Student: What surface does this nanobody cover on its target, a bacterial cold-shock domain (CSD) protein?

Target: MSRHQGKVRWFNEIKGYGFIEDQNGGDVFVHASQIIIHGYKKLSQGETVYFDLKEGAKGPVAFNVDQIPENSALVENILFQSTQSSIA

Starting binder: QVQLVESGGGVVQPGRSLRLSCAASGSTSNIRAMGWYRQAPGKQRELVASINLIIDLINYADSVKGRFTISRDNSKNTMYLQMNSLKPEDTAVYYCYADAPKDPYDRGSPPYTYWGQGTQVTVSS

Here is the predicted structure of the unmutated complex.
Amino acid sequence: MSRHQGKVRWFNEIKGYGFIEDQNGGDVFVHASQIIIHGYKKLSQGETVYFDLKEGAKGPVAFNVDQIPENSALVENILFQSTQSSIA
Amino acid sequence: QVQLVESGGGVVQPGRSLRLSCAASGSTSNIRAMGWYRQAPGKQRELVASINLIIDLINYADSVKGRFTISRDNSKNTMYLQMNSLKPEDTAVYYCYADAPKDPYDRGSPPYTYWGQGTQVTVSS
Repeated sequence: MSRHQGKVRWFNEIKGYGFIEDQNGGDVFVHASQIIIHGYKKLSQGETVYFDLKEGAKGPVAFNVDQIPENSALVENILFQSTQSSIA
Repeated sequence: QVQLVESGGGVVQPGRSLRLSCAASGSTSNIRAMGWYRQAPGKQRELVASINLIIDLINYADSVKGRFTISRDNSKNTMYLQMNSLKPEDTAVYYCYADAPKDPYDRGSPPYTYWGQGTQVTVSS
């Protein structure tokens, strides 16, 4: 899984950009154009987000930023594992 | 420290054009975004156009799309706003701004916004 996890340091809704602190450290630039949010292109300070990381000329940049984890693949993996369990 | 000096405002008739300039000086290497706000009497200051310098993205307010063009001359540290097809509702004080990290050694720190002094644009017959 190439997705990164981090917390929003700050985001300015009017100017349309901010920074995320990656879970493994480091500040990652985010622009509103990369936010996958149903309804709004904004992020709140302290919010957990999931994203693709690419190195840009002026430092790391977040892409495909989502507030919702990719839980369908994780849920399917859990279901596969749980079908091997038990007896009851 | 960043200093911003605007010029180019004035009084024009509807349908005419003006070009605003914003000359930047000082510690300009850390600037993350630049652009223009405007404020009409009795209204809140609103973003008109911006250039994000991290991803080289230009954005415009819907009210000016197709009429205004923002640009930069890197060799002179100068930003421009070409304002075509001006309307009375464009009447405002126009301010250039520049965002830099509040802490220049913390790439992701919250912004400090530098402002120019403002230049009046009046569109009236």

Tutor: It covers strands bearing the target's aromatic W10, Y17, F19, F29 and H31, along with its charged R9, K15, D27 and K58. Every structure and outcome here is computed, not measured. Numbering is sequential along each chain, with no antibody scheme.

Student: Does the binder's N52Y variant, in CDR2, hold the target more tightly?

Tutor: Seemingly not; its predicted grip stays similar, so we keep the start. Asparagine touches target F29. Tyrosine adds target Y17, H31 and a hydrogen bond to K15's backbone, but losses elsewhere, including binder I55 against target H31, may offset that.

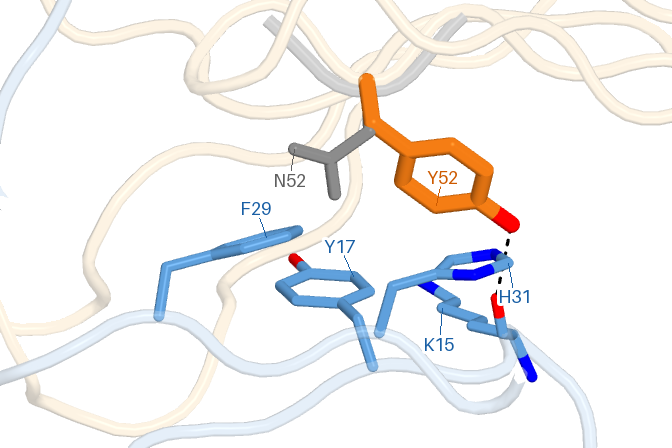
N52Y is shown with target K15, Y17, F29 and H31, the old side chain gray, the new orange and the target's residues blue. Each close-up shows one of several predicted models, with close polar atoms joined by dashes; the text follows the consensus of the predictions, so the two can differ.

Student: I'm considering ordering I54T in CDR2 with G108Y in CDR3. Better or worse?

Tutor: Far worse; predicted binding drops. Originally, binder I54 rests against target F29, and binder G108's backbone hydrogen-bonds to target R9 and W10. The variant cannot be placed reliably, and neither swap can be singled out.

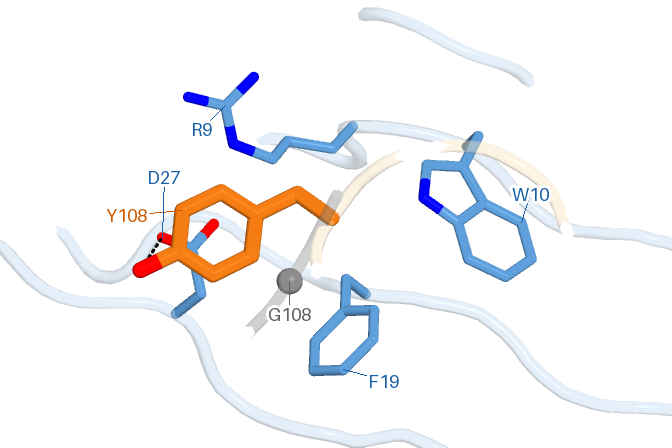
G108Y appears with target R9, W10, F19 and D27.

Student: Does S109R, in CDR3, lose or gain affinity?

Tutor: It loses much of its predicted affinity. The backbone bond to target W10 survives, but binder D106's salt bridge to target R9 disappears. Extra positive charge near R9 may be unwelcome.

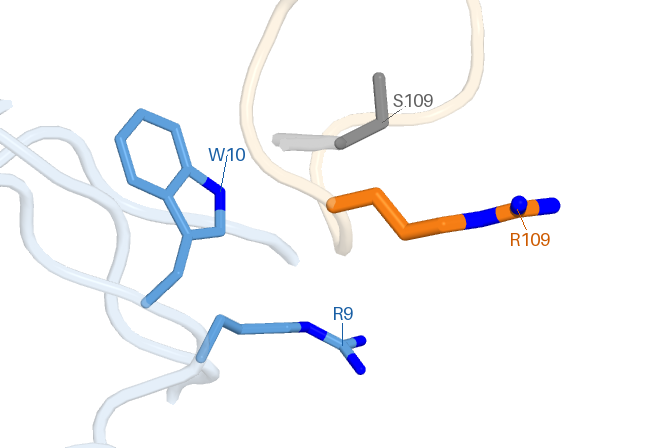
S109R appears with target R9 and W10.

Student: Would N52V with G108D be preferred over the start?

Tutor: No, the start is predicted to bind far better. Its residues there engage target F29, R9 and W10, but the variant yields no dependable structure to show what replaces those contacts.

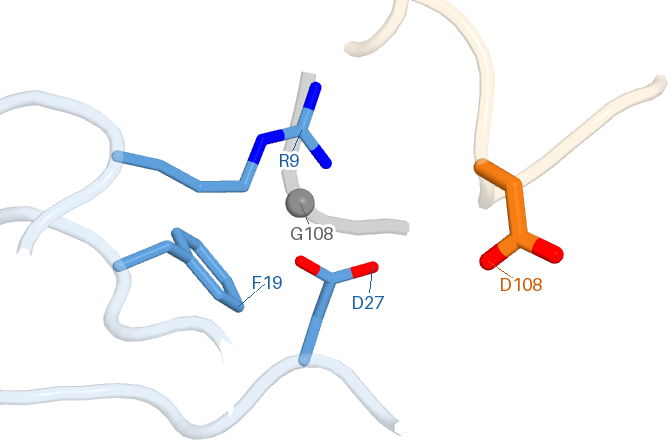
G108D is overlaid on the earlier pose with target R9, F19 and D27.

Student: Does D99L, in CDR3, hold on more tightly?

Tutor: Seemingly not; its modelled grip loosens greatly. Aspartate forms a salt bridge with target K15 and a hydrogen bond with target Y17. Leucine's side chain can make neither, a plausible cause, though the variant's placement is uncertain.

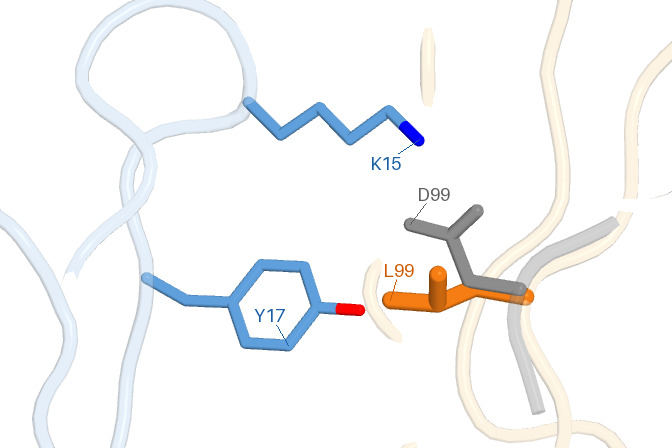
D99L is overlaid on the earlier pose with target K15 and Y17.

Student: Would ordering L53P in CDR2 with Y97I in CDR3 get me better or worse binding?

Tutor: Far worse, by prediction, with no trustworthy pose. Binder L53's backbone hydrogen-bonds to target K58, while binder Y97 only grazes target K15. Proline lacks an amide hydrogen and could distort the loop, but either swap may be responsible.

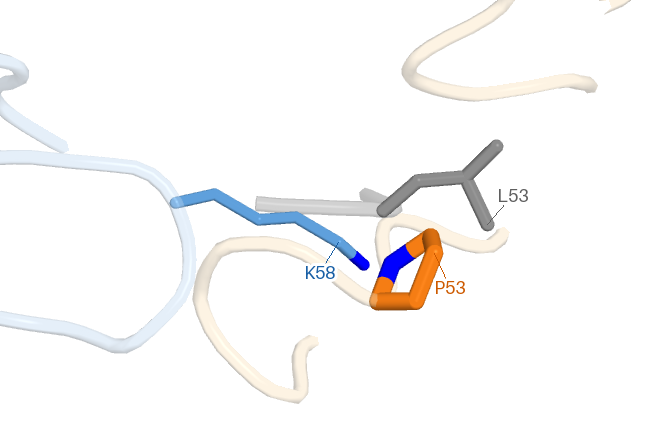
L53P is overlaid on the earlier pose with target K58.

Student: Does I54Y lose or gain affinity?

Tutor: It gains predicted affinity and becomes the best design so far. Isoleucine touches only target F29; tyrosine also reaches target F19 and K58, hydrogen-bonding to the latter's backbone. Binder S29 and I31 gain backbone bonds to that lysine too. The larger ring seems to bridge the target's aromatic face and the neighboring loop.

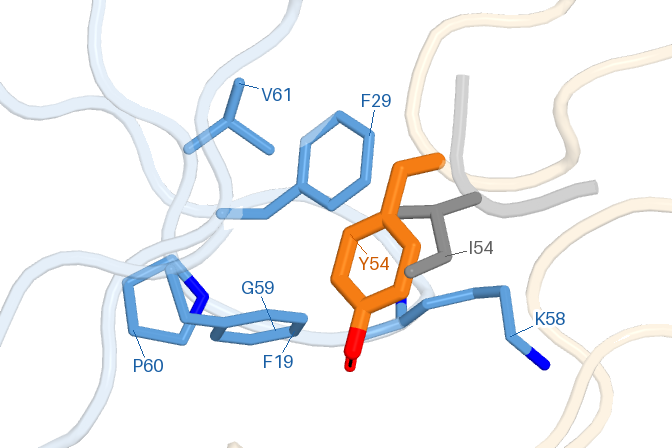
I54Y appears with target F19, F29, K58 and V61.

Student: Would adding N52F be preferred over that design?

Tutor: Yes, it is predicted to bind better, and we carry it forward. Phenylalanine extends the contact from target F29 to Y17 and H31, while binder Y54 gains target V61 and a backbone bond with target A57. Rings plausibly suit this aromatic patch. N52Y reaches it too without benefit, so either the hydroxyl or the presence of binder Y54 may matter.

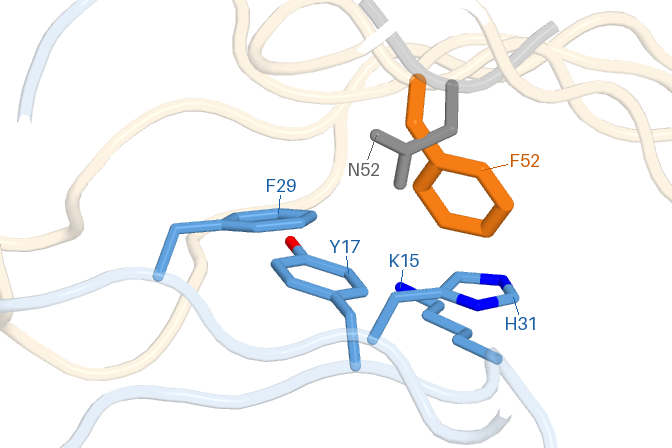
N52F appears with target K15, Y17, F29 and H31.

Student: Does adding G108S tighten the hold?

Tutor: Seemingly not; the predicted grip loosens. Serine leans on target R9 but loses glycine's backbone bonds to target R9 and W10. Binder D106's salt bridge also goes, suggesting that even a small side chain unsettles this loop.

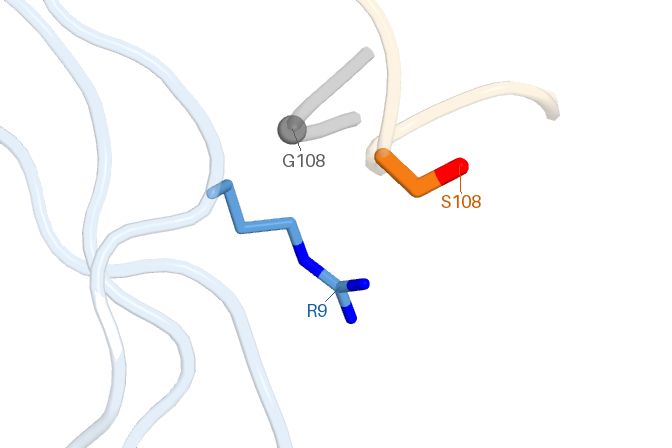
G108S appears with target R9, the old binder overlaid on the new pose.

Student: Suppose I order M34I in CDR1 with L57K in CDR2. Better or worse?

Tutor: Better; predicted binding improves, and both swaps stay. Binder K57 keeps leucine's contact with target H31 and adds target S33, a polar spot that may suit lysine. Binder position 34 has no steady target contact before or after, but could act indirectly, so the credit cannot be divided.

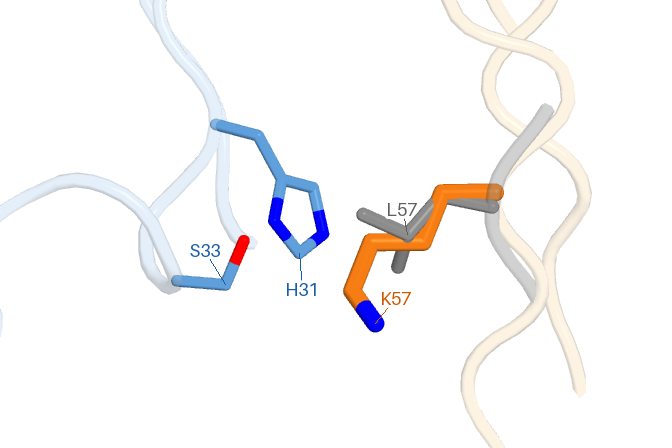
L57K appears with target H31 and S33.

Student: Does R32I, in CDR1, lose or gain affinity against this new best?

Tutor: It loses predicted affinity. Arginine touches target F19, and isoleucine adds target Y17 and F29, yet binder I31 loses its backbone bond to target K58. The contacts don't clearly explain the drop; more packing is no guarantee.

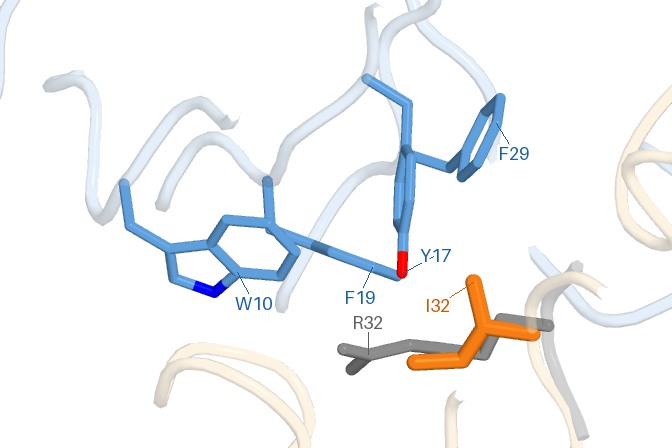
R32I appears with target W10, Y17, F19 and F29.

Student: Would the reversal F52N be preferred?

Tutor: No, the best design so far is expected to bind better. Asparagine keeps target F29 and H31 but gives up K15 and Y17, while binder Y54 loses target A57, G59 and V61. Phenylalanine may therefore also help seat that tyrosine.

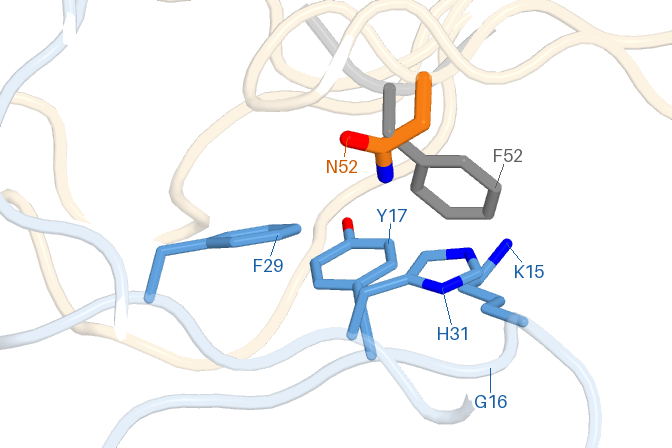
F52N appears with target K15, Y17, F29 and H31.

Student: Does G108V hold on more tightly?

Tutor: Seemingly not; its computed grip loosens. Valine keeps the backbone bond to target W10 and adds contact with target R9, F19 and D27, but binder D99 loses its hydrogen bond to target Y17. Accommodating the branch may shift CDR3.

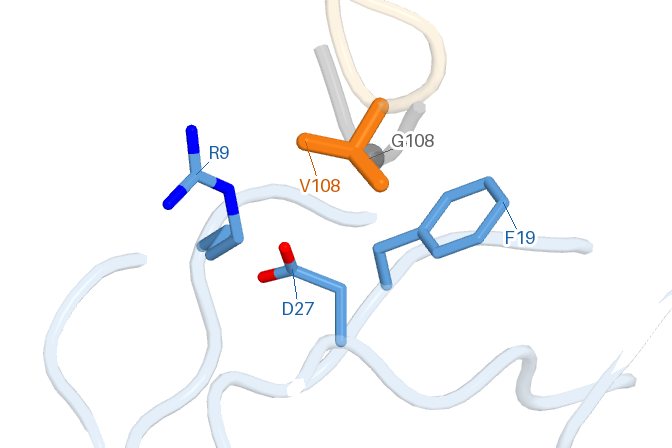
G108V appears with target R9, F19 and D27.

Student: I'm weighing an order for G108W. Does it bind better or worse?

Tutor: Far worse; predicted binding drops. Tryptophan meets the same target residues as valine, and binder I31 loses its bond to target K58. Its bulk may fit poorly between the target's charged R9 and D27.

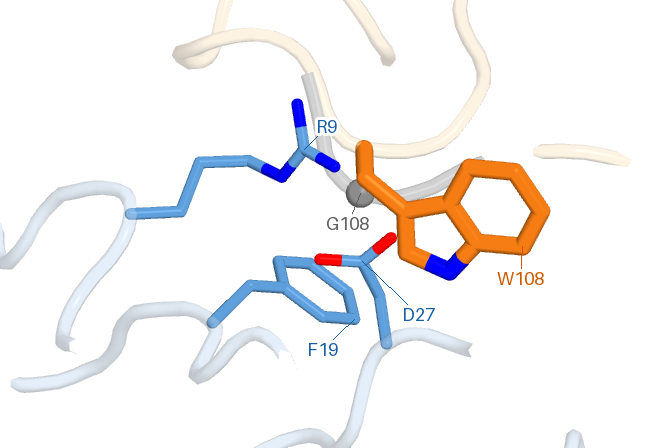
G108W appears with target R9, F19 and D27.

Student: Does P110G, in CDR3, lose or gain affinity?

Tutor: Neither, by prediction, so proline stays. Proline lies against target W10, which glycine only brushes. Binder R32 picks up target W10 and Y17, perhaps compensating.

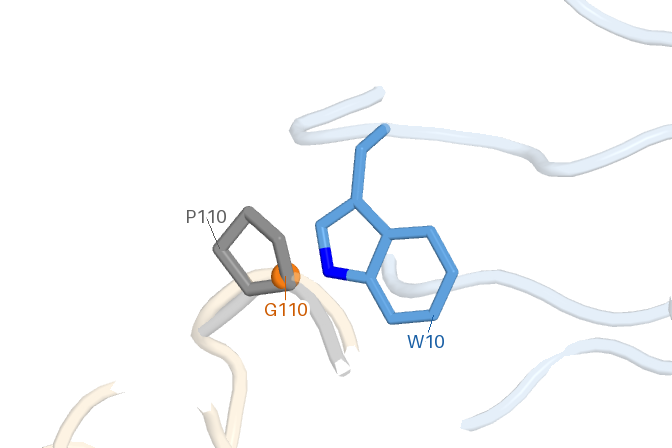
P110G appears with target W10.

Student: Would G108D alone be preferred?

Tutor: No, the best design so far is predicted to bind far better. Aspartate forms a salt bridge with target R9, but binder D106 loses its own, and glycine's backbone bond to target W10 goes. The new charge also sits near target D27, which probably repels it.

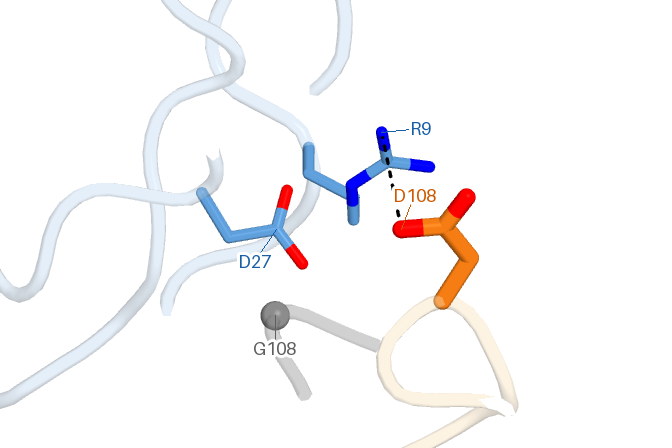
G108D appears with target R9 and D27, the old binder overlaid on the new pose.

Student: Does Y54R hold on more tightly?

Tutor: Seemingly not; its predicted grip loosens sharply. Tyrosine nestles among target F19, F29, K58, G59 and V61, whereas the arginine variant has no reliable placement. A flexible positive side chain probably suits this largely hydrophobic site, beside a lysine, poorly.

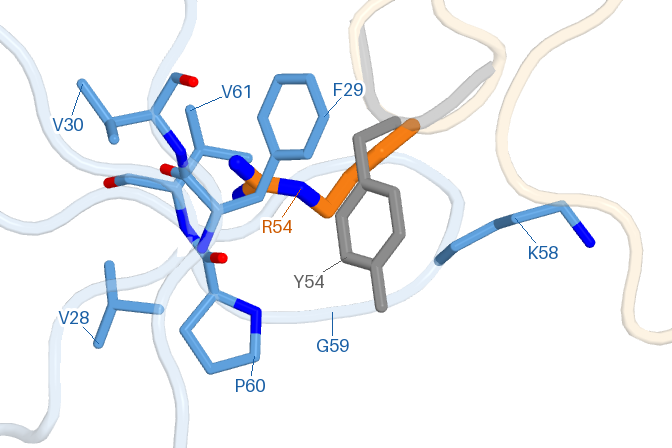
Y54R is overlaid on the earlier pose with target F29, K58, G59 and V61.

Student: Which design is best overall?

Tutor: The one carrying M34I, N52F, I54Y and L57K. It is predicted to bind far better than the start, with a confidently modelled interface.

Final binder: QVQLVESGGGVVQPGRSLRLSCAASGSTSNIRAIGWYRQAPGKQRELVASIFLYIDKINYADSVKGRFTISRDNSKNTMYLQMNSLKPEDTAVYYCYADAPKDPYDRGSPPYTYWGQGTQVTVSS

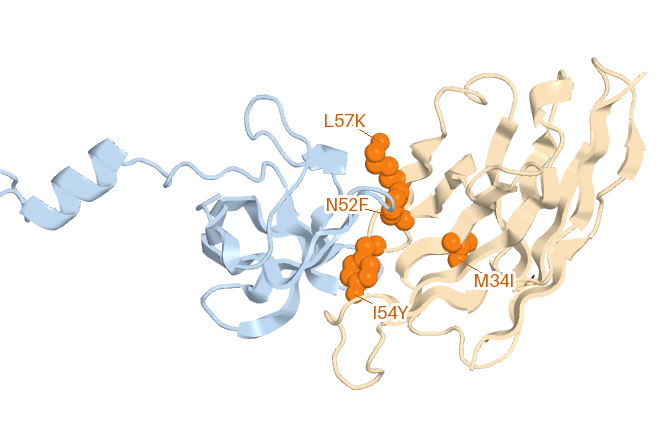
The final complex shows the target in pale blue, the binder in pale orange and side chains changed from the start as orange spheres.

Student: What does this target want from a binder?

Tutor: The predictions favor aromatic rings in CDR2: phenylalanine at 52 against target Y17, F29 and H31, and tyrosine at 54 between target F19, F29 and the K58 loop. Binder I55 adds hydrophobic contact alongside them. Binder K57 and I34 are supported only as a pair.

In CDR3, they favor keeping aspartate at 99 facing target K15 and Y17, serine at 109, and glycine at 108, where the backbone meets target W10. Binder D106's salt bridge to target R9 may help too, while position 110 tolerates glycine.

They argue against every replacement tried at binder 108, especially bulky or acidic ones, and against leucine at 99, isoleucine at 32, and arginine at 54 or 109.